# Side-chain replacements in a nanobody against NocQ

The target was NocQ from Actinomycetes, modeled with this sequence: MSETAKTSRTARSSKLVSKVYNAAYKVGFSPWDLGPPMPELVALIEGPDRLAPGRALDLGCGTGGKSIYLAEHGWSVTGADIAPEALRRARKRAGDAGVDVEFVECDLVDIPAGALGGPYDFLLDFGCSHSLRDEAKARYAEGVAGVAAPGATLYLYAFTKGPLSVRPEEIDTAFAPHWDLVSAVPGSVRRTPDAGPMWYRMTRRAA

The starting nanobody (VHH) had this sequence: DVQLQASGGGSVQAGGSLRLSCVASQNVDRFASMGWYRQVPGSQRERVALIFIDGITYAGSVEGRFTISRDNAKNSIYLQMNNLKPEDSAVYYCRALSREGYWGQGTQVTVSS

The predicted pose of the binder on its target:
Amino acid sequence: MSETAKTSRTARSSKLVSKVYNAAYKVGFSPWDLGPPMPELVALIEGPDRLAPGRALDLGCGTGGKSIYLAEHGWSVTGADIAPEALRRARKRAGDAGVDVEFVECDLVDIPAGALGGPYDFLLDFGCSHSLRDEAKARYAEGVAGVAAPGATLYLYAFTKGPLSVRPEEIDTAFAPHWDLVSAVPGSVRRTPDAGPMWYRMTRRAA
Amino acid sequence: DVQLQASGGGSVQAGGSLRLSCVASQNVDRFASMGWYRQVPGSQRERVALIFIDGITYAGSVEGRFTISRDNAKNSIYLQMNNLKPEDSAVYYCRALSREGYWGQGTQVTVSS
């Protein structure tokens, strides 16, 4: 398959995935977006070695559950997602929870200049980038680095087994230009037991 | 407490070879990855090669010239460095990654033109 054809197919897949997610949100079907925060995230935000609150970016925030969680624990939060119906629901949930979160419609593979503000001290990717192919994943990693403060933490959750999986070496390849991988540990399973979930913690390199 | 002992550095002429070794104080199969980084004074450490359970990555500048390998029985990883260039001169660090990242002490590699 030619390089041009691969690039075109990747672009079409992103638009289709966005339309499918948004249609599912319109009918209230979002199993990927439900449930309490994972224990590993809770440890990072509330544990004895917790991060000091600052500015947080929730990448692929869905209906805002994790954005709201972070805001409830002292973070100044922006949630970004490509699905406008998810963001509509996220704004309502944040209002009902009594927290302020800025929700922004954004294609995270092609972040327009200034669209997300920043710089951010903490960035969360909970299953957002795992379906991206190599070139798109590299563009994502570079774009996210562009809104991250030097020394910022990126915390990324992804499966290593199954059709939407990503191998640890693929994460390293995509993120290594601007990110240092500082930990990689097995994660808790929410909905797909034996999917081999991993949490990756990365630090934004100073220029 | 993980300790990593790196060795095998030295001086060689351009085009030469060196083999680095790193011995871990614990079973190396406990880590999500192990590998080598290098640092030139005034710069940040840069990734050279990482080995995961089923995969290997290399920096583009060393691909085809360097080979990382792992020996679980000896709790060790190795970096075979062939066709060395002056720009490969650096302090090389072994790293093991799990819940935390652990660093070995550096070993100097110097490549003369």

The site on NocQ combined an acidic helical patch, containing Glu169 and Asp172, with a largely nonpolar stretch of strand from Leu181 to Val185. The nanobody's CDR2 loop faced the former and its CDR3 loop the latter. Residues are numbered sequentially along each chain, not by an antibody convention. All structures and binding effects were computed, and none was tested by experiment. Each trial was compared with the reference, the best design up to that point.

## Trial 1: R99L

Arg99 in CDR3, which rested against target Val185, was replaced by leucine. Computed binding went down, and the starting design remained the reference. The variant could not be placed reliably on NocQ, so no contacts explained why a nonpolar residue fared poorly beside a valine.

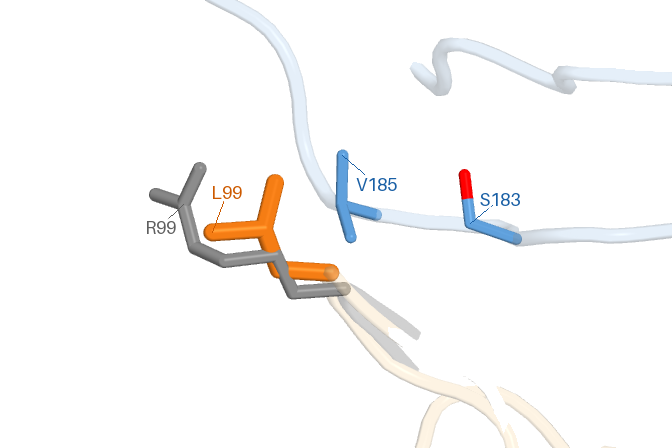
R99L near target Ser183 and Val185, with the old side chain in gray, the new one in orange and target residues in blue. Dashes in these pictures mark polar contacts in a single prediction; the text follows the consensus of the predictions, so the two can differ.

## Trial 2: G55A

Alanine replaced Gly55, a CDR2 residue that only grazed target Glu169. The replacement was expected to reduce affinity and was dropped. No dependable binding geometry emerged. Glycine adopts backbone angles that other residues resist, and the loop may have needed that freedom.

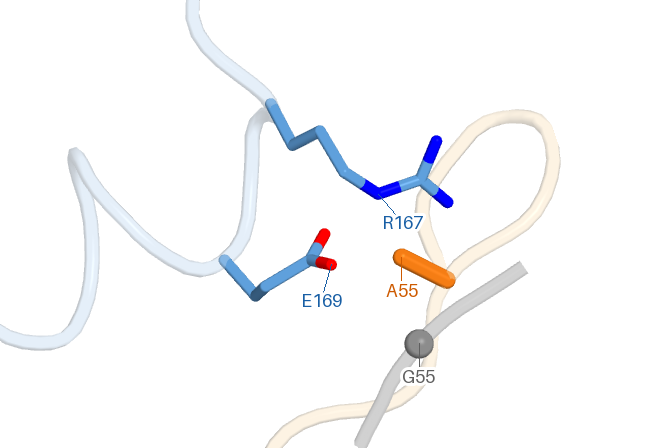
G55A beside target Arg167 and Glu169.

## Trial 3: T57Y

Thr57 in CDR2 lay against target Glu169 and hydrogen-bonded to target Asp172. With tyrosine in its place, the nanobody was expected to be a weaker binder, so threonine stayed. The variant's position was uncertain, but a bulky ring would probably hold the hydroxyl too far out to preserve that bond.

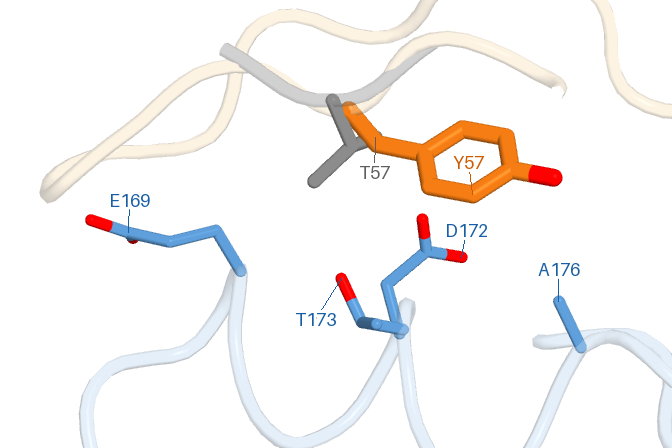
T57Y overlaid on the reference pose, with target Glu169, Asp172, Thr173 and Ala176.

## Trial 4: L97F

Phenylalanine replaced CDR3 Leu97, which sat against target Leu181, Val182 and Ser183. Computed binding fell, leaving the reference unchanged. The model gave no trustworthy arrangement of the complex. Both residues are hydrophobic, so the size or rigidity of the ring was the likelier difficulty.

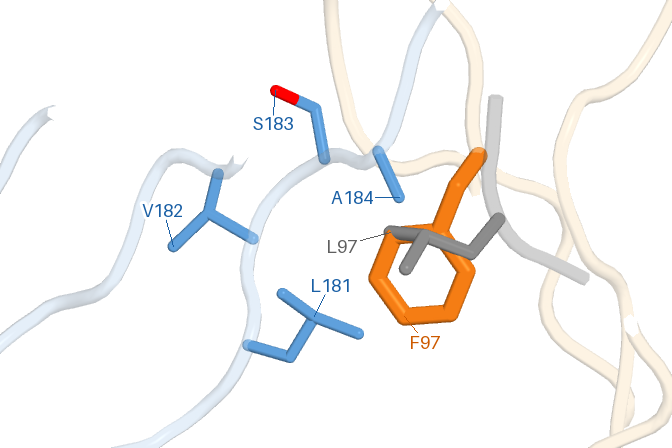
L97F along target Leu181 to Ala184.

## Trial 5: R95I

Arg95 in CDR3, which hydrogen-bonded to the backbone of target Leu181, became isoleucine. This was expected to reduce affinity and was not kept. The new contacts could not be established, although isoleucine's short hydrocarbon side chain cannot donate a hydrogen bond, and an anchor to the strand was presumably lost.

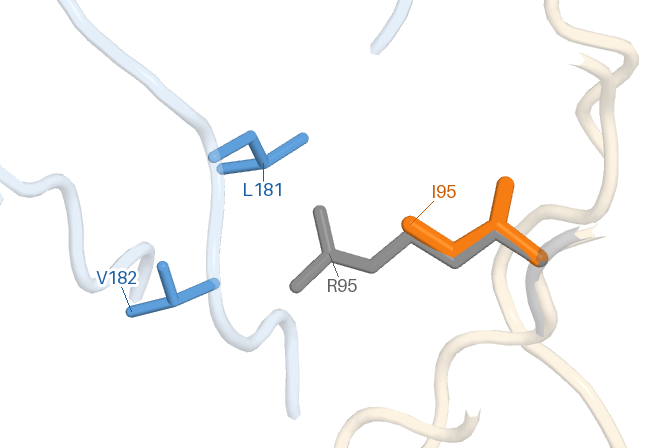
R95I superimposed on the reference pose, near target Leu181 and Val182.

## Trial 6: A32V

Ala32 in CDR1, in contact with target Ala184, was changed to valine. Computed binding went up, and the variant became the reference. Val32 met the same target residue, and its two extra carbons probably filled the space at this nonpolar spot more completely.

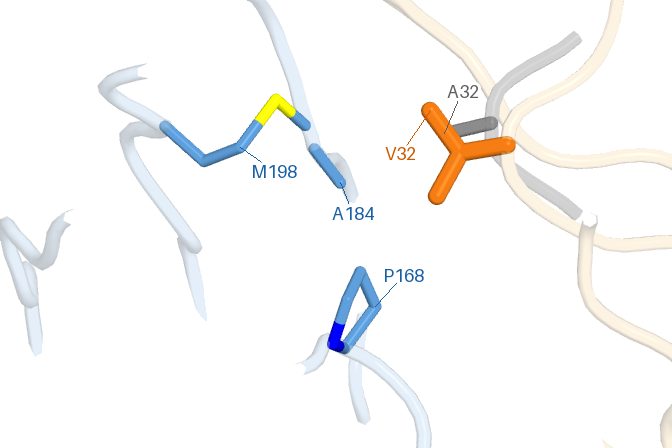
A32V with target Pro168, Ala184 and Met198.

## Trial 7: L97I

Binder Leu97, still lying across target Leu181, Val182 and Ser183, was replaced by isoleucine. The change was expected to enhance affinity and was carried forward with A32V. Ile97 touched Leu181 and Ser183 but no longer Val182, while binder Phe52 gained a contact with Leu181. Leucine and isoleucine are isomers, so the benefit probably came from shape: branching nearer the backbone seemed to suit a surface that phenylalanine had not.

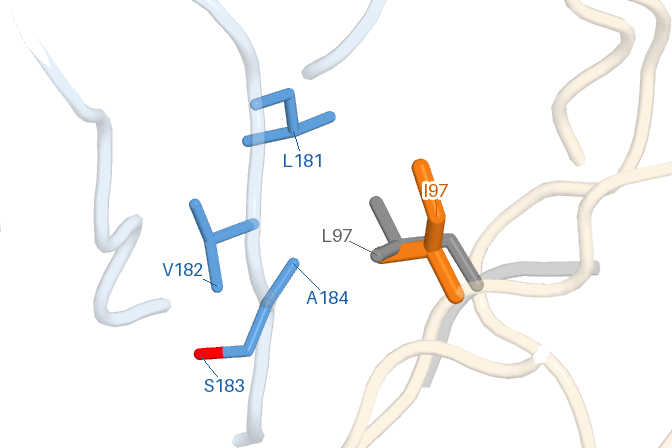
L97I beside target Leu181, Val182, Ser183 and Ala184.

## Trial 8: D54T

Threonine replaced Asp54 in CDR2. The aspartate had formed a salt bridge with target Arg167 in the starting design, but in the current reference it merely brushed target Glu169. The variant was expected to be a stronger binder and took over as the reference. Thr54 hydrogen-bonded to Glu169, suggesting that a neutral donor suited this acidic patch better than another negative charge.

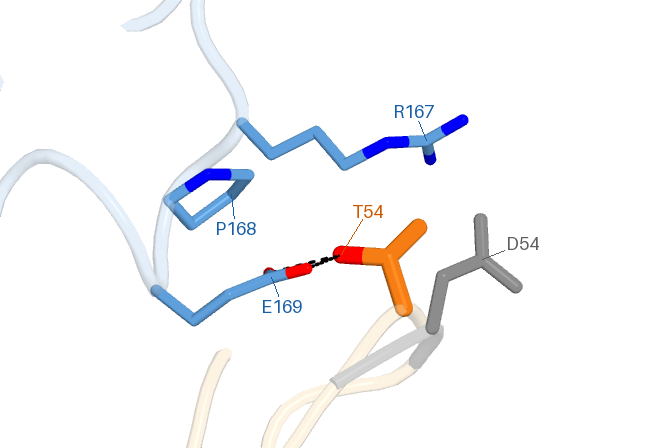
D54T near target Arg167, Pro168 and Glu169.

## Trial 9: G55D

Binder Gly55, still at the fringe of target Glu169, became aspartate. Computed binding went down sharply, and glycine was retained. No reliable complex was obtained. Aspartate may have combined the backbone strain suspected for alanine with repulsion from the target's nearby carboxylates.

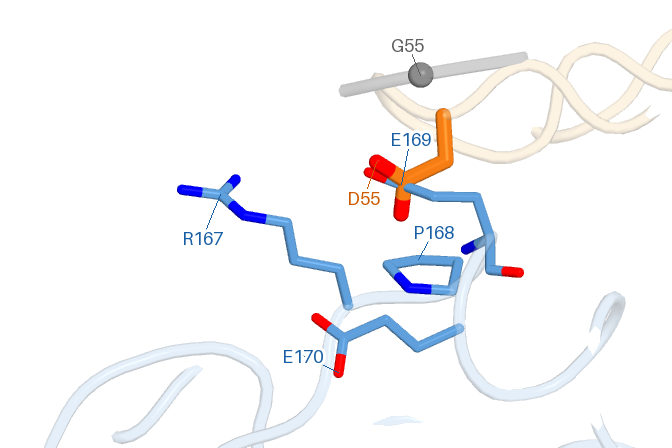
G55D laid onto the reference pose, with target Arg167 to Glu170.

## Trial 10: G55V/I97Y/R99K

Valine replaced binder Gly55, which skimmed target Glu169; tyrosine replaced Ile97, which contacted target Leu181 and Ser183; and lysine replaced Arg99, which lay against target Val185. Together they were expected to reduce affinity greatly, and none was kept. The binding geometry was unresolved. Earlier trials cast suspicion on losing glycine at 55 and adding a ring at 97, but the individual effects could not be separated.

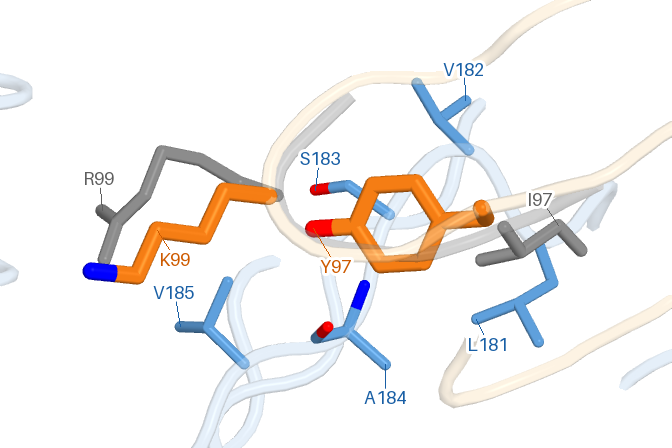
I97Y/R99K overlaid on the reference pose, along target Leu181 to Val185.

## Trial 11: T57S

Binder Thr57, which touched target Glu169 and Asp172 and hydrogen-bonded to the latter, was trimmed to serine. Computed binding rose, making this the new reference. Ser57 kept those interactions and added hydrogen bonds to the side chain and backbone of target Thr173. The backbone of binder Gly55 also bonded to Glu169. Removing a methyl group may have let the loop settle closer, consistent with the earlier result for bulky tyrosine.

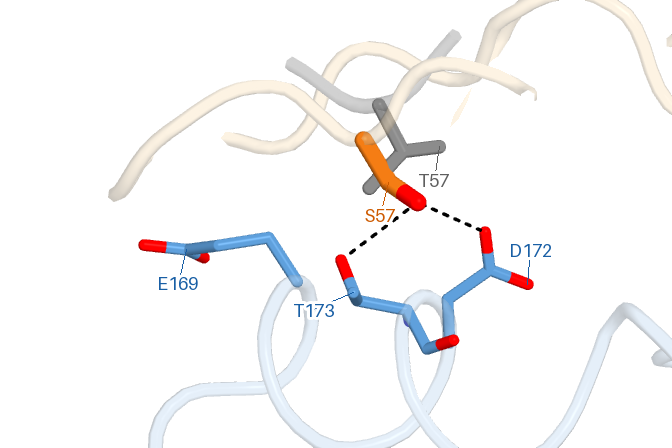
T57S with target Glu169, Asp172 and Thr173.

## Trial 12: L50I

Leu50 in CDR2 made only glancing contact with target Asp172 and Leu181. Its isoleucine variant was expected to be a much weaker binder and was set aside. Ile50 grazed Asp172 alone. Binder Ile97 gained a contact with target Ala184, but binder Gln44, Phe52 and Ser57 lost their packing against target Arg205, Leu181 and Glu169, respectively. Such scattered losses suggested that Leu50 helped position the surrounding binding surface.

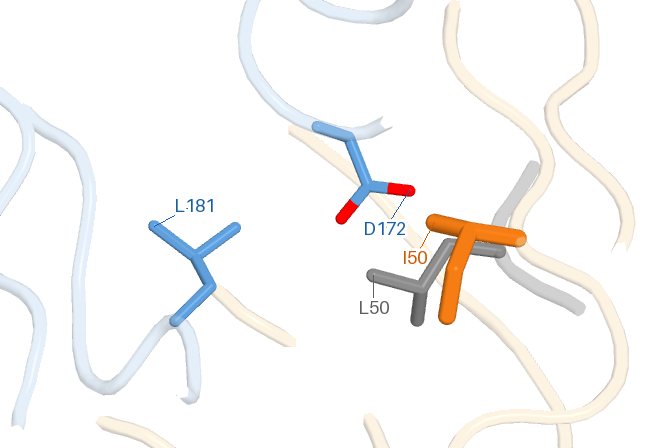
L50I near target Asp172 and Leu181.

## Trial 13: S33A/E100R/G101A

Ser33 in CDR1, which had no consistent target contact, became alanine. In CDR3, Glu100 became arginine and Gly101 became alanine; both had lightly touched target Val182. The combination was expected to enhance affinity, and all three replacements entered the reference.

Ala33 still lacked a steady contact, and Arg100 only brushed target Val182 and Ser183. Ala101 nestled against Val182 and formed the backbone hydrogen bond that Gly101 had made in the starting design. Binder Arg95 gained a salt bridge with target Asp180, and the backbones of binder Ser98 and Arg99 bonded to Ser183, although binder Ser57 lost its bond to target Thr173. CDR3 appeared better seated along the strand, but no single replacement could be credited.

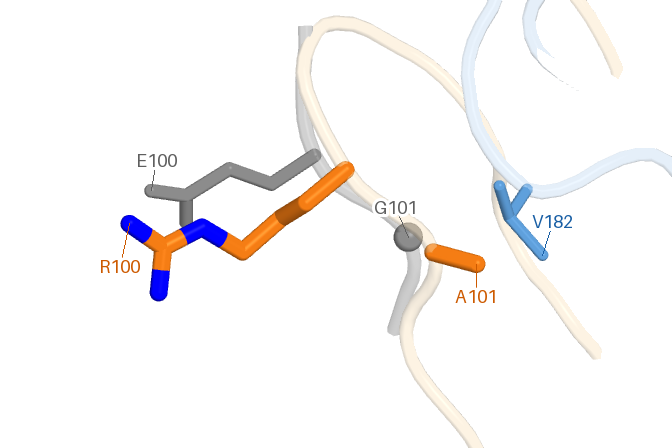
E100R/G101A beside target Val182.

## Trial 14: S57Y/R95V/A101F

Binder Ser57, Arg95 and Ala101 became tyrosine, valine and phenylalanine. Ser57 had bonded to target Asp172, Arg95 to target Asp180 and the Leu181 backbone, and Ala101 to the backbone of target Val182. Computed binding dropped steeply, and the reference stood. The variant had no well-defined placement. Two replacements echoed the unfavorable T57Y and R95I, and Phe101 may have crowded the strand, but their shares of the loss were unknown.

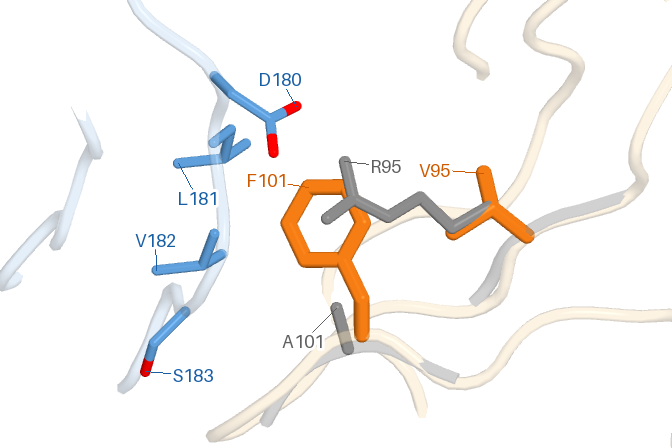
R95V/A101F superimposed on the reference pose, with target Asp180 to Ser183.

## Trial 15: I56S

Serine replaced Ile56, a CDR2 residue in marginal contact with target Glu169. Computed binding was essentially unchanged, and isoleucine was kept. Ser56 made the same faint contact, while the backbone bond from binder Gly55 to Glu169 disappeared. The side chain at 56 probably contributed little to the interface.

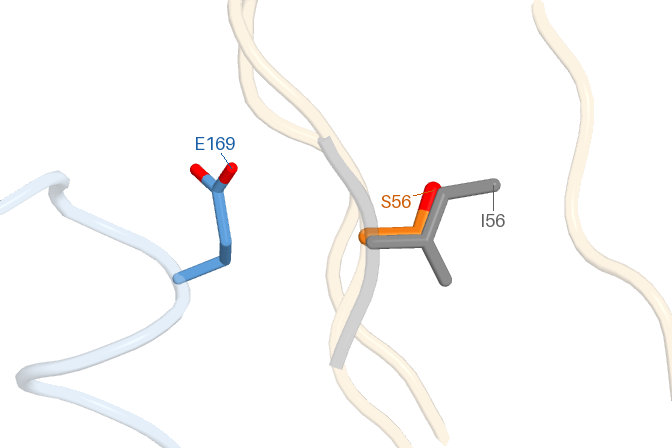
I56S next to target Glu169.

## Trial 16: R99T

Binder Arg99, which leaned on target Val185 and bonded through its backbone to target Ser183, was changed to threonine. Affinity was expected to stay about the same, so the reference was retained. Thr99 still contacted Val185, but the backbone bonds from binder residues 98 and 99 to Ser183 were lost. A positive charge therefore seemed dispensable here. The contacts did not explain why leucine, tried in a different background, had fared worse.

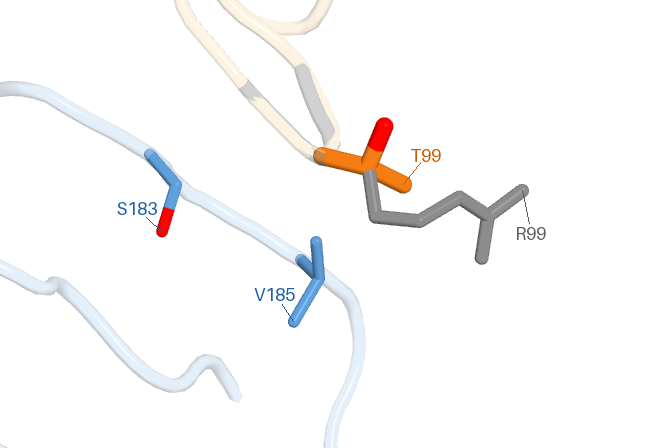
R99T with target Ser183 and Val185.

## The final design

The best design carried A32V/S33A/D54T/T57S/L97I/E100R/G101A. Its interface was modeled with confidence, and it was expected to be a much stronger binder than the starting nanobody.

Its sequence was: DVQLQASGGGSVQAGGSLRLSCVASQNVDRFVAMGWYRQVPGSQRERVALIFITGISYAGSVEGRFTISRDNAKNSIYLQMNNLKPEDSAVYYCRAISRRAYWGQGTQVTVSS

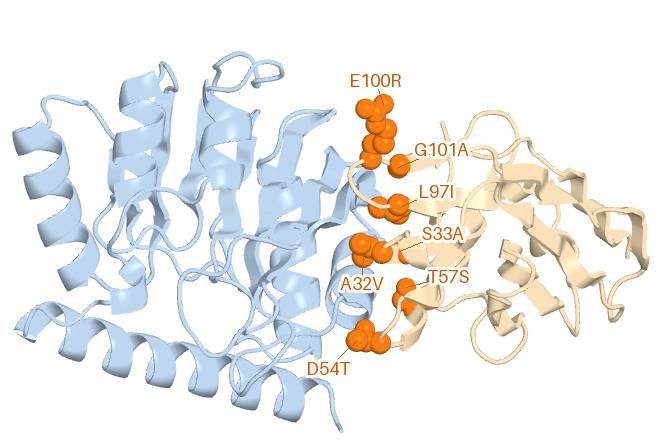
The final complex, with NocQ in pale blue, the nanobody in pale orange and side chains that differ from the start as orange spheres.

## What NocQ wants from a binder

At the acidic helical patch, the predictions favored small hydroxyl side chains: binder Thr54 for target Glu169, and binder Ser57 for target Asp172. Framework Arg47 supplied a salt bridge to Asp172, and the ring of binder Phe52 spanned the patch and target Leu181.

Along the strand, they favored backbone hydrogen bonds supported by compact nonpolar side chains. Binder Ser98 and Ala101 paired with the backbones of target Ala184 and Val182. Binder Ile97 covered target Leu181 and Ser183, while binder Val32 met target Ala184 and Met198. Long, positively charged Arg95 tied CDR3 to target Asp180 and the Leu181 backbone. Beyond the strand, framework Gln44 and Arg45 engaged the target loop containing Arg205 and Ala206.

Binder position 56 tolerated serine, and position 99 tolerated threonine. The predictions disfavored aromatic rings at 57 and 97, a short hydrophobic residue at 95 and leucine at 99. They also favored keeping binder Gly55 and Leu50, which scarcely touched NocQ when replacements were tried, yet lost computed binding with each one.